Minibinder design notes: the Alphaproteobacteria zinc finger CGNR domain-containing protein

The target is a zinc finger CGNR domain-containing protein from Alphaproteobacteria, and the binder is a 94-residue minibinder.

Target sequence: MTETHMPDDASKSLHIWGEDDFIGGAVALDFVNSAPLRRKAEQAEDRLDGYMELMRWSVAAGSLFDREVDALRDMAQDNAEEVGQIMEQARLLRKGIKAIISACAQGHAPDPDSIAVVNVWHMEAQAAQTLVWGDKGPKWCWKEGASLARPLWPVAQSVMDLIFQADHDRLRTCGNDRCHWLFLDSSKAGRRRWCSMHSCGNRAKAARYHRRCKSKQAEAG

Starting design, the first parent: MLDDLTDEEKEQLLRVLKYRYRNFKRNGGDKSILAYQISQTINNFGPSAFGNLSDEELEEFISSFRRLDPDDPDQKAVQQLIIKLLEEILKRRR

Predicted structure:
């Protein structure tokens, strides 16, 4: 039996969600960053292509336990229309989160439509919490096996945590004009410009070096 | 709270925390912001109010996290570094 538990379209190359996908610093930011990159917009596909891919992303992001996947897969197979609705809602939530967090980063009030989308998902996530009395006392747990919306509840919680708890002065849009990923700047100086020095930062350094070389050639010539 | 997680669930948590830690290291990070990100990550696995972890709750997390024995040498190295960071946060609170 494969680790994916569900055969997907075998003609497509599956994206493997790994370290470079989770650099936003919060699961809500990582969710926004799962959208197609503008750098390659004419060839970019939404990597969250179907409910199985949403679950794979959620397991890698730490918002869904691996043990929950089989039950959700079985529920999804029985409820194709609801799956379609959940995937559409996930894309709307992703867009709403991007808009509201971008406004926070700029010190602006978010637009009402983005607030409305986030409020709907906040209410869904709140309703999804259940009291469990463990050996060491009470705790809140996500309801399990109850809804295909399960992967999105921690994302909704994360966006509210960012709005109310994060230092908005450290919310950043990547300085690479072709990236625009959102991230929480965890650096000591608080002046991080790129989502990843590994990729976007090195690309900016290379472009700066080439401009410097072109300027020297122009002056010599 | 973390004592309710299976070893498999703790290993999954470790993989996500590894992502947060490596990003922190690459960017010359601020330990207080890393602590915030660790608390948020824990909350993703269960919606309790981990944002205000008590010293006892954080000590329990460190103990439970230390008992993990990941096969991946990179995860093992990250586990040790995260434990050290969390212990430094506790020391500073006192």
């Amino acid at each position: 039996m494969t680790e994916t538990h569900m055969p997907d379209d075998a003609s497509k190359s599956l994206h493997i969600w790994g370290e470079d996908d989770f650099i936003g610093g919060a699961v809500a930011l990582d969710f926004v960053n799962s959208a197609p990159l503008r750098r390659k917009a004419e060839q970019a596909e939404d990597r969250l292509d179907g409910y199985m891919e949403l679950m794979r992303w959620s397991v890698a992001a730490g918002s869904l336990f691996d043990r929950e996947v089989d039950a959700l897969r079985d529920m999804a197979q029985d409820n194709a229309e609801e799956v379609g609705q959940i995937m559409e809602q996930a894309r709307l939530l992703r867009k709403g989160i991007k808009a509201i967090i971008s406004a926070c980063a700029q010190g602006h009030a978010p637009d009402p439509d983005s607030i409305a989308v986030v409020n709907v998902w906040h209410m869904e996530a709140q309703a999804a919490q259940t009291l469990v009395w463990g050996d060491k006392g009470p705790k809140w747990c996500w309801k399990e096996g109850a809804s295909l919306a399960r992967p999105l509840w921690p994302v909704a919680q994360s966006v509210m945590d960012l709005i109310f708890q994060a230092d908005h002065d450290r919310l950043r849009t990547c300085g690479n004009d072709r990236c625009h990923w959102l991230f929480l700047d965890s650096s000591k100086a608080g002046r991080r410009r790129w989502c990843s020095m590994h990729s976007c930062g090195n690309r900016a350094k290379a472009a700066r070096y080439h401009r410097r070389c072109k300027s020297k050639q122009a002056e010599a010539g | 709270m973390l004592d309710d997680l299976t070893d498999e669930e703790k290993e999954q948590l470790l993989r996500v925390l590894k992502y947060r830690y490596r990003n922190f290291k690459r960017n010359g990070g601020d330990k207080s912001i890393l602590a915030y990100q660790i608390s948020q990550t824990i909350n993703n696995f269960g919606p309790s109010a981990f944002g205000n972890l008590s010293d006892e709750e954080l000590e329990e997390f460190i103990s439970s996290f230390r008992r993990l024995d990941p096969d991946d040498p990179d995860q093992k190295a990250v586990q040790q570094l995260i434990i050290k960071l969390l212990e430094e946060i506790l020391k500073r609170r006192r």

The structures, and every effect described here, come from a structure prediction model's view of the interface; nothing has been tested at the bench.

The first variant combined E8Y + Q12H, both in the binder's helix 1. It was predicted to bind far more weakly, and the parent was kept. In the parent, E8 sat near target D66, two negative charges side by side, while the Q12 side chain hydrogen-bonded to the backbone of target V59, L64 and D66 and packed against F65. The model could not settle on a placement for the variant, so there were no new contacts to compare. Removing the E8 charge should have eased a repulsion, so the loss of Q12 is the likelier cause, though the pair was not separated.

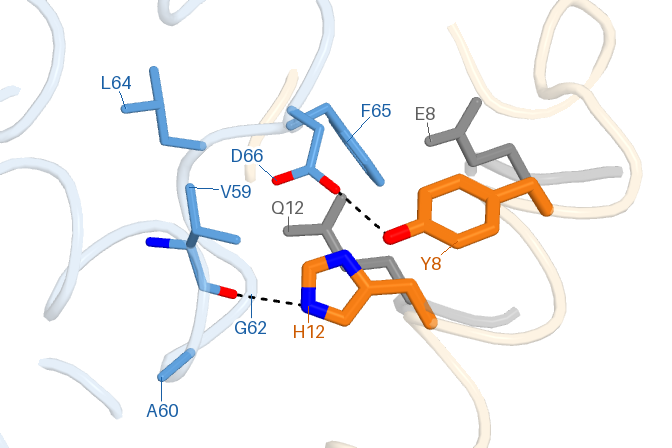
Close-up of Q12H and E8Y near target V59, A60, G62, L64, F65 and D66, with the old side chains in gray, the new ones in orange and the target's residues in blue. Only one of the repeated predictions is pictured each time, with dashes for its possible hydrogen bonds; some don't hold up in repeat predictions, and the text doesn't count them.

The next variant carried one swap, E9K, also in helix 1. It is expected to reduce affinity by a large margin, so E9 stayed. In the parent, E9 formed a salt bridge with target R67 and packed on R67 and F65. The variant had no reliable pose, but a simple reason is at hand: lysine probably put a positive charge in front of the arginine that E9 had been pairing with.

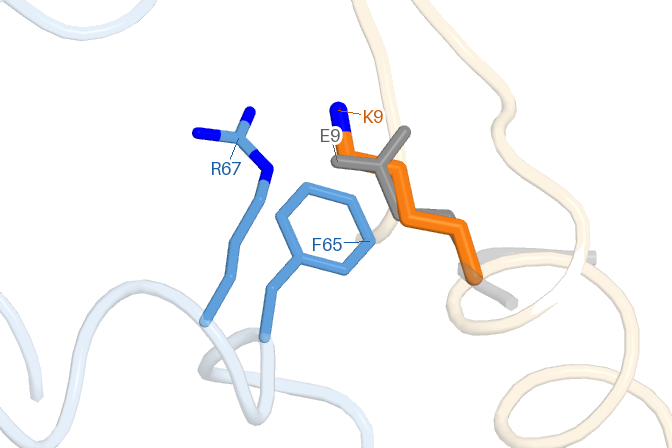
Close-up of E9K with target F65 and R67.

N43Q + S48E changed the end of helix 2 and the loop after it. Predicted affinity fell steeply, and neither swap was kept. The N43 backbone had hydrogen-bonded to target Q157, and S48 had only a slight contact with W140. Again the model gave no dependable placement. Since N43 held the target through its backbone, which glutamine also has, and S48 did little, the parent's contacts do not explain the size of the drop.

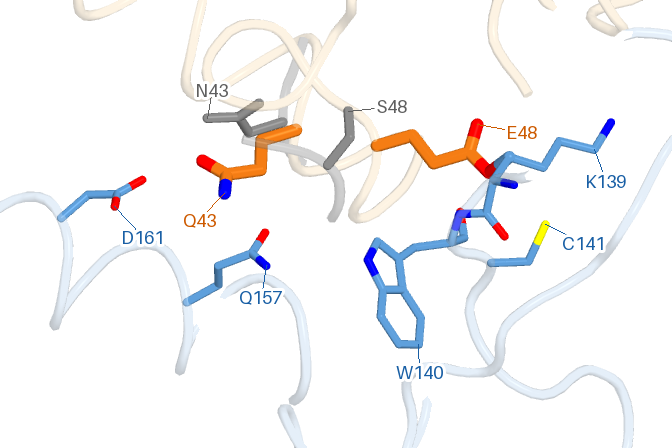
Close-up of S48E and N43Q with target K139, W140, C141, Q157 and D161.

E57Q + E60D altered two positions on helix 3. Predicted binding was far stronger, and this variant became the parent. Position 57 had made no steady contact; as glutamine, its side chain hydrogen-bonded to the backbone of target K136 and packed on that residue. D60 kept the salt bridge to K136 that E60 had made. Elsewhere, binder D3 gained a salt bridge with K139 and R15 gained one with D66, while Q40 lost a hydrogen bond to D161. The new polar contact from Q57 probably helped, but the two swaps were never tried apart.

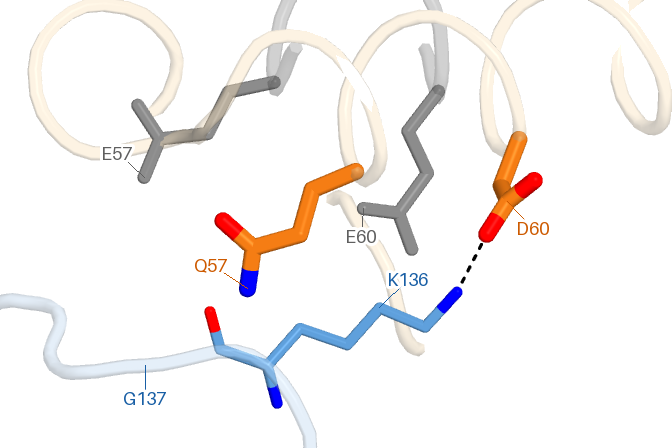
Close-up of E60D and E57Q with target K136 and G137, the old binder laid onto the new pose.

V16T + S54E paired a helix 1 position with one in the loop before helix 3. The variant is expected to reduce affinity sharply, and the parent stood. V16 had packed on target A61 and G62; T16 kept only the contact with G62. S54 had lightly touched K136, and E54 made no steady contact, not even the salt bridge its charge might have offered. A polar threonine probably suits this small nonpolar patch less well than valine, but E54 may share the blame.

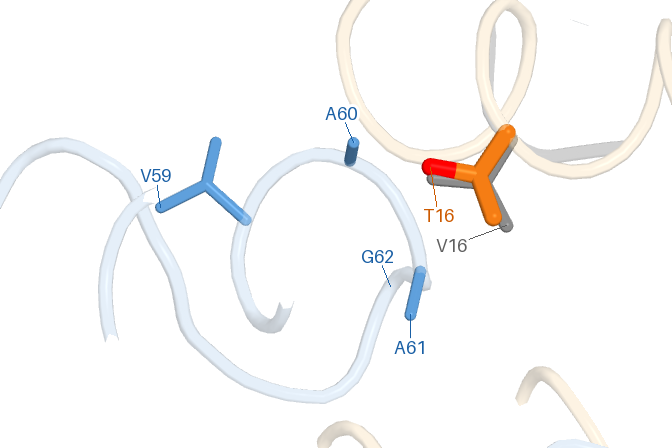
Close-up of V16T with target V59, A60, A61 and G62.

R15H + R20M replaced two arginines on helix 1. Predicted binding was much weaker, and both arginines were retained. R15 had formed a salt bridge with target D66. R20 had done more: a salt bridge with D30, a side-chain hydrogen bond to the backbone of F22, and packing on G25 and A26. No trustworthy pose came out for the variant. Methionine has no charge to offer D30, which is a likely part of the loss, although R15H was changed at the same time.

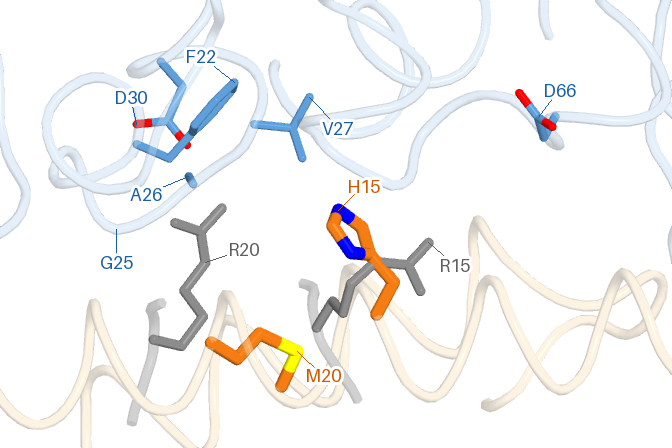
Close-up of R20M and R15H with target F22, G25, A26, V27, D30 and D66.

Y36L + G46T fell in the middle and at the end of helix 2. Predicted affinity rose, and the pair went into the parent. On paper the local contacts thinned: Y36 had packed on target L184, whereas L36 only brushed Q165, and T46 made no steady contact in place of G46's slight ones with W140 and W142. Elsewhere, Q40 gained a hydrogen bond to Q165 and Q57 gained one to the backbone of P138, while R15 lost its salt bridge with D66. The direct contacts do not account for the gain.

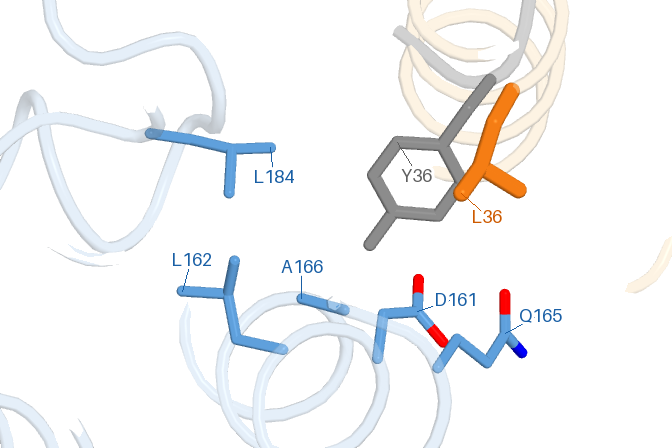
Close-up of Y36L with target D161, L162, Q165, A166 and L184.

R22K + Q37L touched helix 1 and helix 2. Predicted binding was far weaker, and the parent was unchanged. K22 kept both the packing and the salt bridge that R22 had made with target E19. Q37 was different: its side chain had hydrogen-bonded to the backbone of G25 and packed there, and L37 only grazed that glycine. Leucine cannot form that hydrogen bond, so Q37L looks the more likely culprit. R20 also lost its packing on G25 and A26.

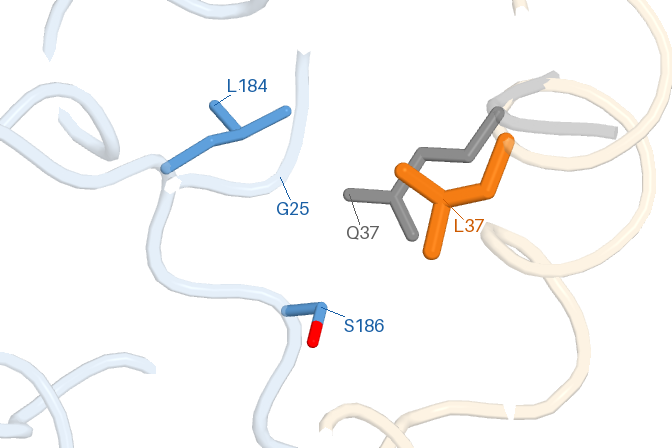
Close-up of Q37L with target G25, L184 and S186.

F45Y + S48P sat at the end of helix 2 and in the next loop. The variant is expected to reduce affinity by a wide margin, and it was dropped. The local contacts looked healthy: Y45 still packed on target G62 and F65 and added L64, and P48 packed on W140. The losses were elsewhere, where Q12 no longer hydrogen-bonded to the backbone of V59 and V16 no longer packed on A61. Tyrosine's extra hydroxyl may have fitted poorly in a mostly nonpolar spot, but the contacts do not settle it.

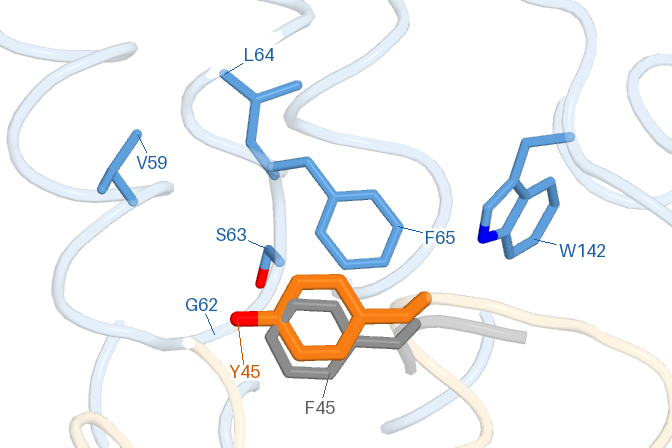
Close-up of F45Y with target V59, G62, S63, L64, F65 and W142.

L2W + N44S changed the N-terminal loop and helix 2. Predicted affinity dropped heavily, so the parent kept L2 and N44. Position 2 made no steady contact either before or after. N44 had packed on target V27 and hydrogen-bonded through its backbone to W142; S44 kept the backbone bond and lost the packing. Serine's smaller side chain is a plausible reason, though M1 also lost its contact with C141 and the effect of W2 was not isolated.

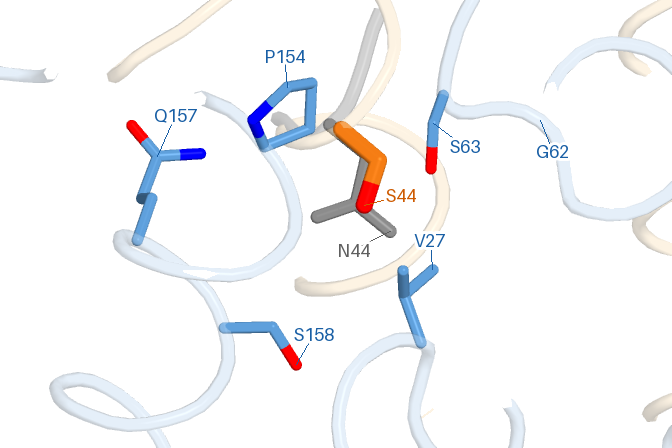
Close-up of N44S with target V27, G62, S63, P154, Q157 and S158.

Q12N + Q40R returned to position 12, along with a residue on helix 2. Predicted binding was much weaker, and neither swap survived. N12 lost the side-chain hydrogen bonds to the backbone of target V59, L64 and D66, and the packing on F65, keeping only a faint touch on V59. R40 exchanged Q40's hydrogen bond to Q165 for a salt bridge with D161. The new salt bridge did not rescue the variant; asparagine, one carbon shorter than glutamine, was probably too short to do Q12's job.

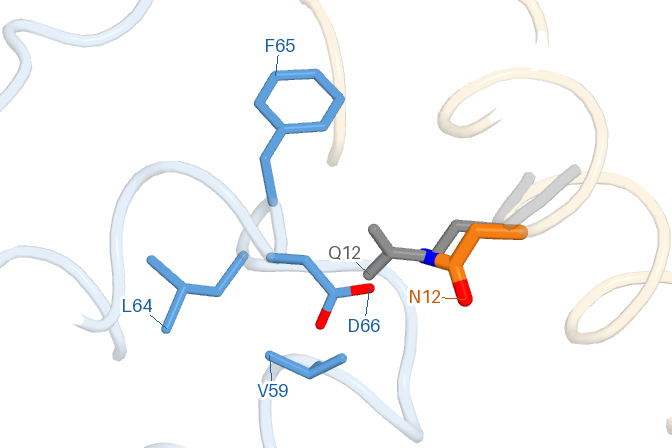
Close-up of Q12N with target V59, L64, F65 and D66.

L2R + F24W changed the N-terminal loop and helix 1. The variant is expected to enhance affinity, and it became the new parent. The backbone of R2 hydrogen-bonded to target K139, where L2 had made no steady contact, and W24 lightly touched S186. Nearby, the D3 side chain hydrogen-bonded to the backbone of K136. R20 changed partners, gaining packing on F22 and a hydrogen bond to the backbone of A61 while leaving G25 and A26. Because R2's new bond came from its backbone, the contacts do not show what the arginine side chain contributed.

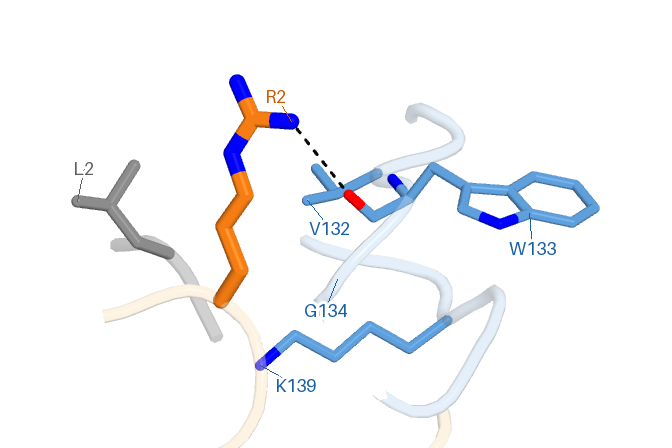
Close-up of L2R with target V132, W133, G134 and K139.

Y19N + R20I replaced two neighbors on helix 1. Predicted affinity fell by a large amount, and the parent held. Y19 had packed on target G18, E19 and F22; N19 packed only on E19, though its side chain hydrogen-bonded to the backbone of E19 and F22. I20 made no steady contact, giving up R20's salt bridge with D30, its hydrogen bond to the backbone of A61 and its packing on F22 and A61. An uncharged isoleucine cannot pair with D30, which probably accounts for part of the loss. R26 also lost its salt bridges with E19 and D20.

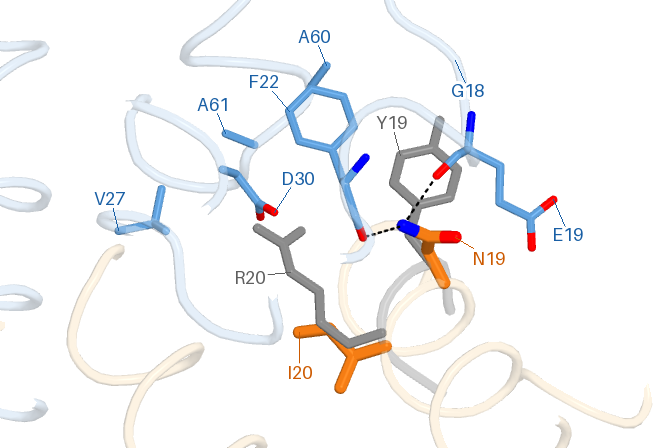
Close-up of Y19N and R20I with target G18, E19, F22, V27, D30, A60 and A61.

Q12V + Q37Y put new side chains at two positions that had each hydrogen-bonded to the target's backbone. Predicted binding was far weaker, and both glutamines remained. V12 barely reached target V59, and Y37 packed on S186 instead of holding G25. Valine has no polar group with which to replace Q12's bonds, a likely contributor. The variant also lost R2's backbone hydrogen bond to K139, and the two swaps cannot be weighed separately.

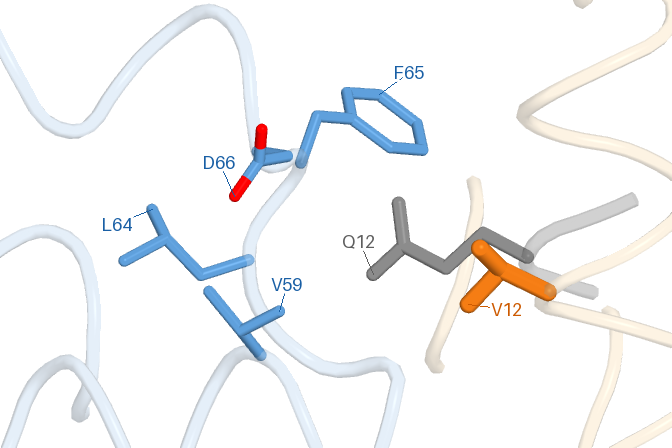
Close-up of Q12V with target V59, L64, F65 and D66.

Q12Y + F45M joined helix 1 and helix 2. Predicted binding was plainly weaker, and the parent was left alone. Y12 hydrogen-bonded to the backbone of target V59, G62 and L64 and packed on V59, G62 and F65, but lost the bond to D66. M45 packed on G62 and F65, just as F45 had. Away from the swaps, R2 lost its backbone bond to K139, and D3 lost its contacts with D135. Tyrosine's bulk may have shifted the binder slightly, but the local contacts alone do not explain the result.

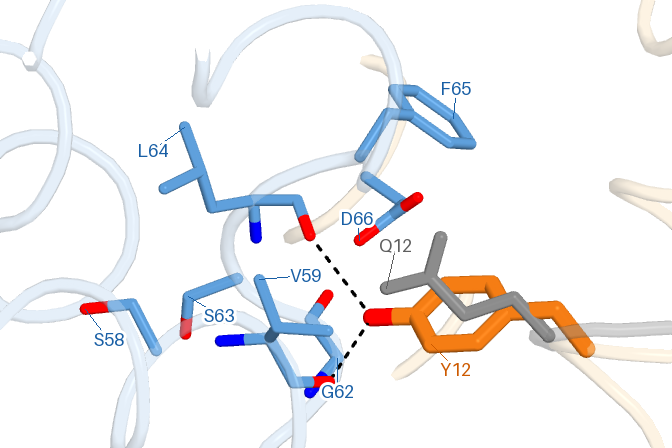
Close-up of Q12Y with target S58, V59, G62, S63, L64, F65 and D66.

R2Y + R20I combined the N-terminal loop with helix 1. The variant is expected to reduce affinity severely, and it was set aside. Y2 packed on target C141 but lost the backbone hydrogen bond to K139. I20 again made no steady contact, so the salt bridge with D30 and the bond to the backbone of A61 were gone. The missing charge at position 20 is a reasonable explanation, with R2Y as a possible second cause.

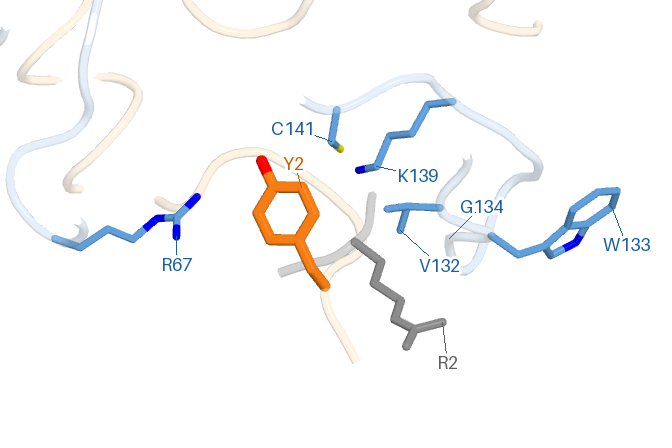
Close-up of R2Y with target R67, V132, W133, G134, K139 and C141.

P47G was a lone swap in the loop after helix 2. Predicted affinity rose, and G47 entered the parent. P47 had packed on target Q129, W140, C141 and W142; G47 gave up that packing and made a backbone hydrogen bond to Q129. Next door, N44 gained hydrogen bonds to Q157 from both its backbone and its side chain, while N43 lost its backbone bond to the same residue. Glycine is smaller and more flexible than proline, which may have let this stretch settle closer to its polar partners.

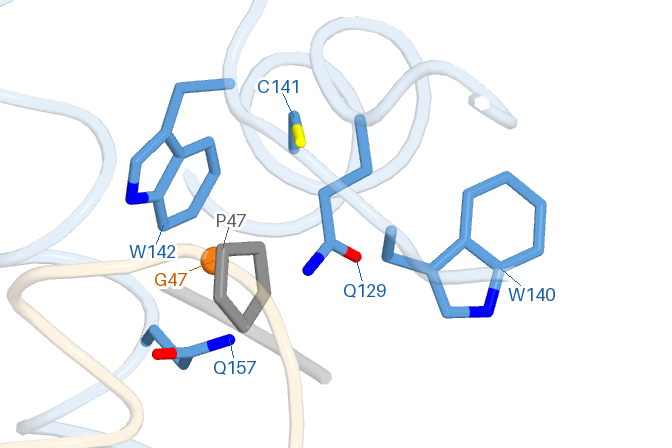
Close-up of P47G with target Q129, W140, C141, W142 and Q157.

M1Y + N27H changed the first residue and the end of helix 1. Predicted affinity was essentially unchanged, and the parent was retained. Y1 packed on target V132 as M1 had. H27 kept N27's packing on R192 and added a hydrogen bond to it, and S48 gained a side-chain bond to the backbone of W140. Those additions brought no predicted benefit, perhaps because both swaps largely preserved what was already there.

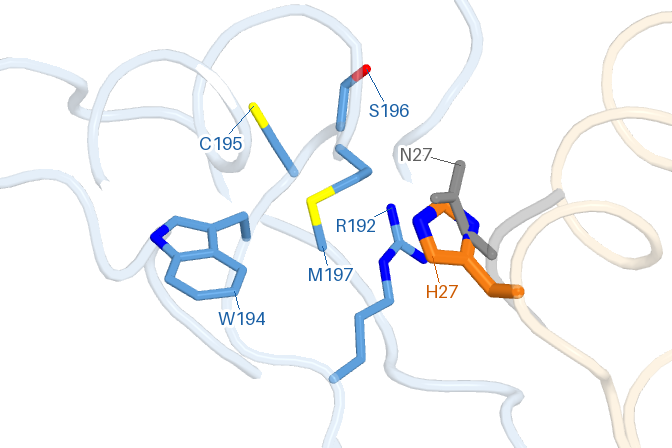
Close-up of N27H with target R192, W194, C195, S196 and M197.

The best design was therefore the parent that came out of P47G. It carries L2R + F24W + Y36L + G46T + P47G + E57Q + E60D relative to the starting design, and its predicted binding is far stronger.

Final design: MRDDLTDEEKEQLLRVLKYRYRNWKRNGGDKSILALQISQTINNFTGSAFGNLSDEQLEDFISSFRRLDPDDPDQKAVQQLIIKLLEEILKRRR

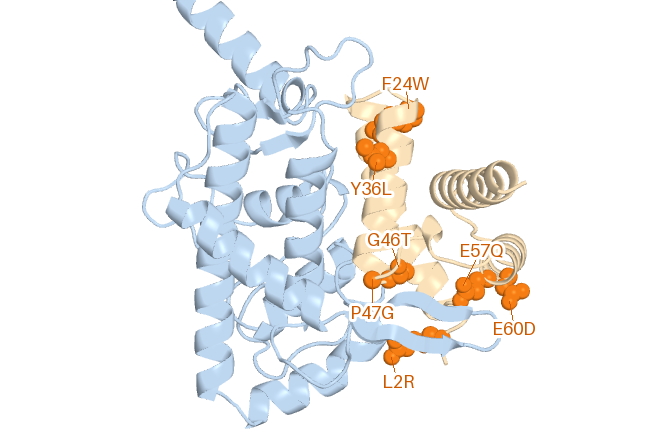
The whole final complex, with the target in pale blue, the binder in pale orange and the side chains that differ from the starting design shown as orange spheres.

What this target wants, as far as the predictions go, is a binder whose helix 1 carries much of the interface. Position 12 favors glutamine, long enough and polar enough to hydrogen-bond to the backbone of target V59, L64 and D66; histidine, asparagine, valine and tyrosine all came out weaker, though always alongside another swap. Position 9 favors a negative charge facing R67, and the lone E9K swap makes this one of the clearer lessons. Position 20 favors arginine, which pairs with D30; methionine and isoleucine both fared badly, again in company. Valine at 16 and tyrosine at 19 look worth keeping, on thinner evidence.

On helix 2, the predictions favor glutamine at 37 to reach the backbone of G25, asparagine at 44, and phenylalanine at 45 against G62 and F65, all with the doubt that paired swaps leave. Glycine at 47 was tested alone and preferred to proline, despite making fewer packing contacts. On helix 3, Q57 with D60 suits the area around K136, where a hydrogen bond to the backbone and a negative charge work side by side. R2 with W24, and L36 with T46, were favored only as pairs. Positions 1 and 27 seem tolerant of the swaps tried.

The things to avoid are a positive charge facing R67, the loss of the positive charge facing D30, and nonpolar side chains where a glutamine holds the target's backbone. A new contact is not proof of a gain either: Q40R formed a salt bridge and F45Y packed more widely, yet the variants carrying them were predicted to bind far more weakly.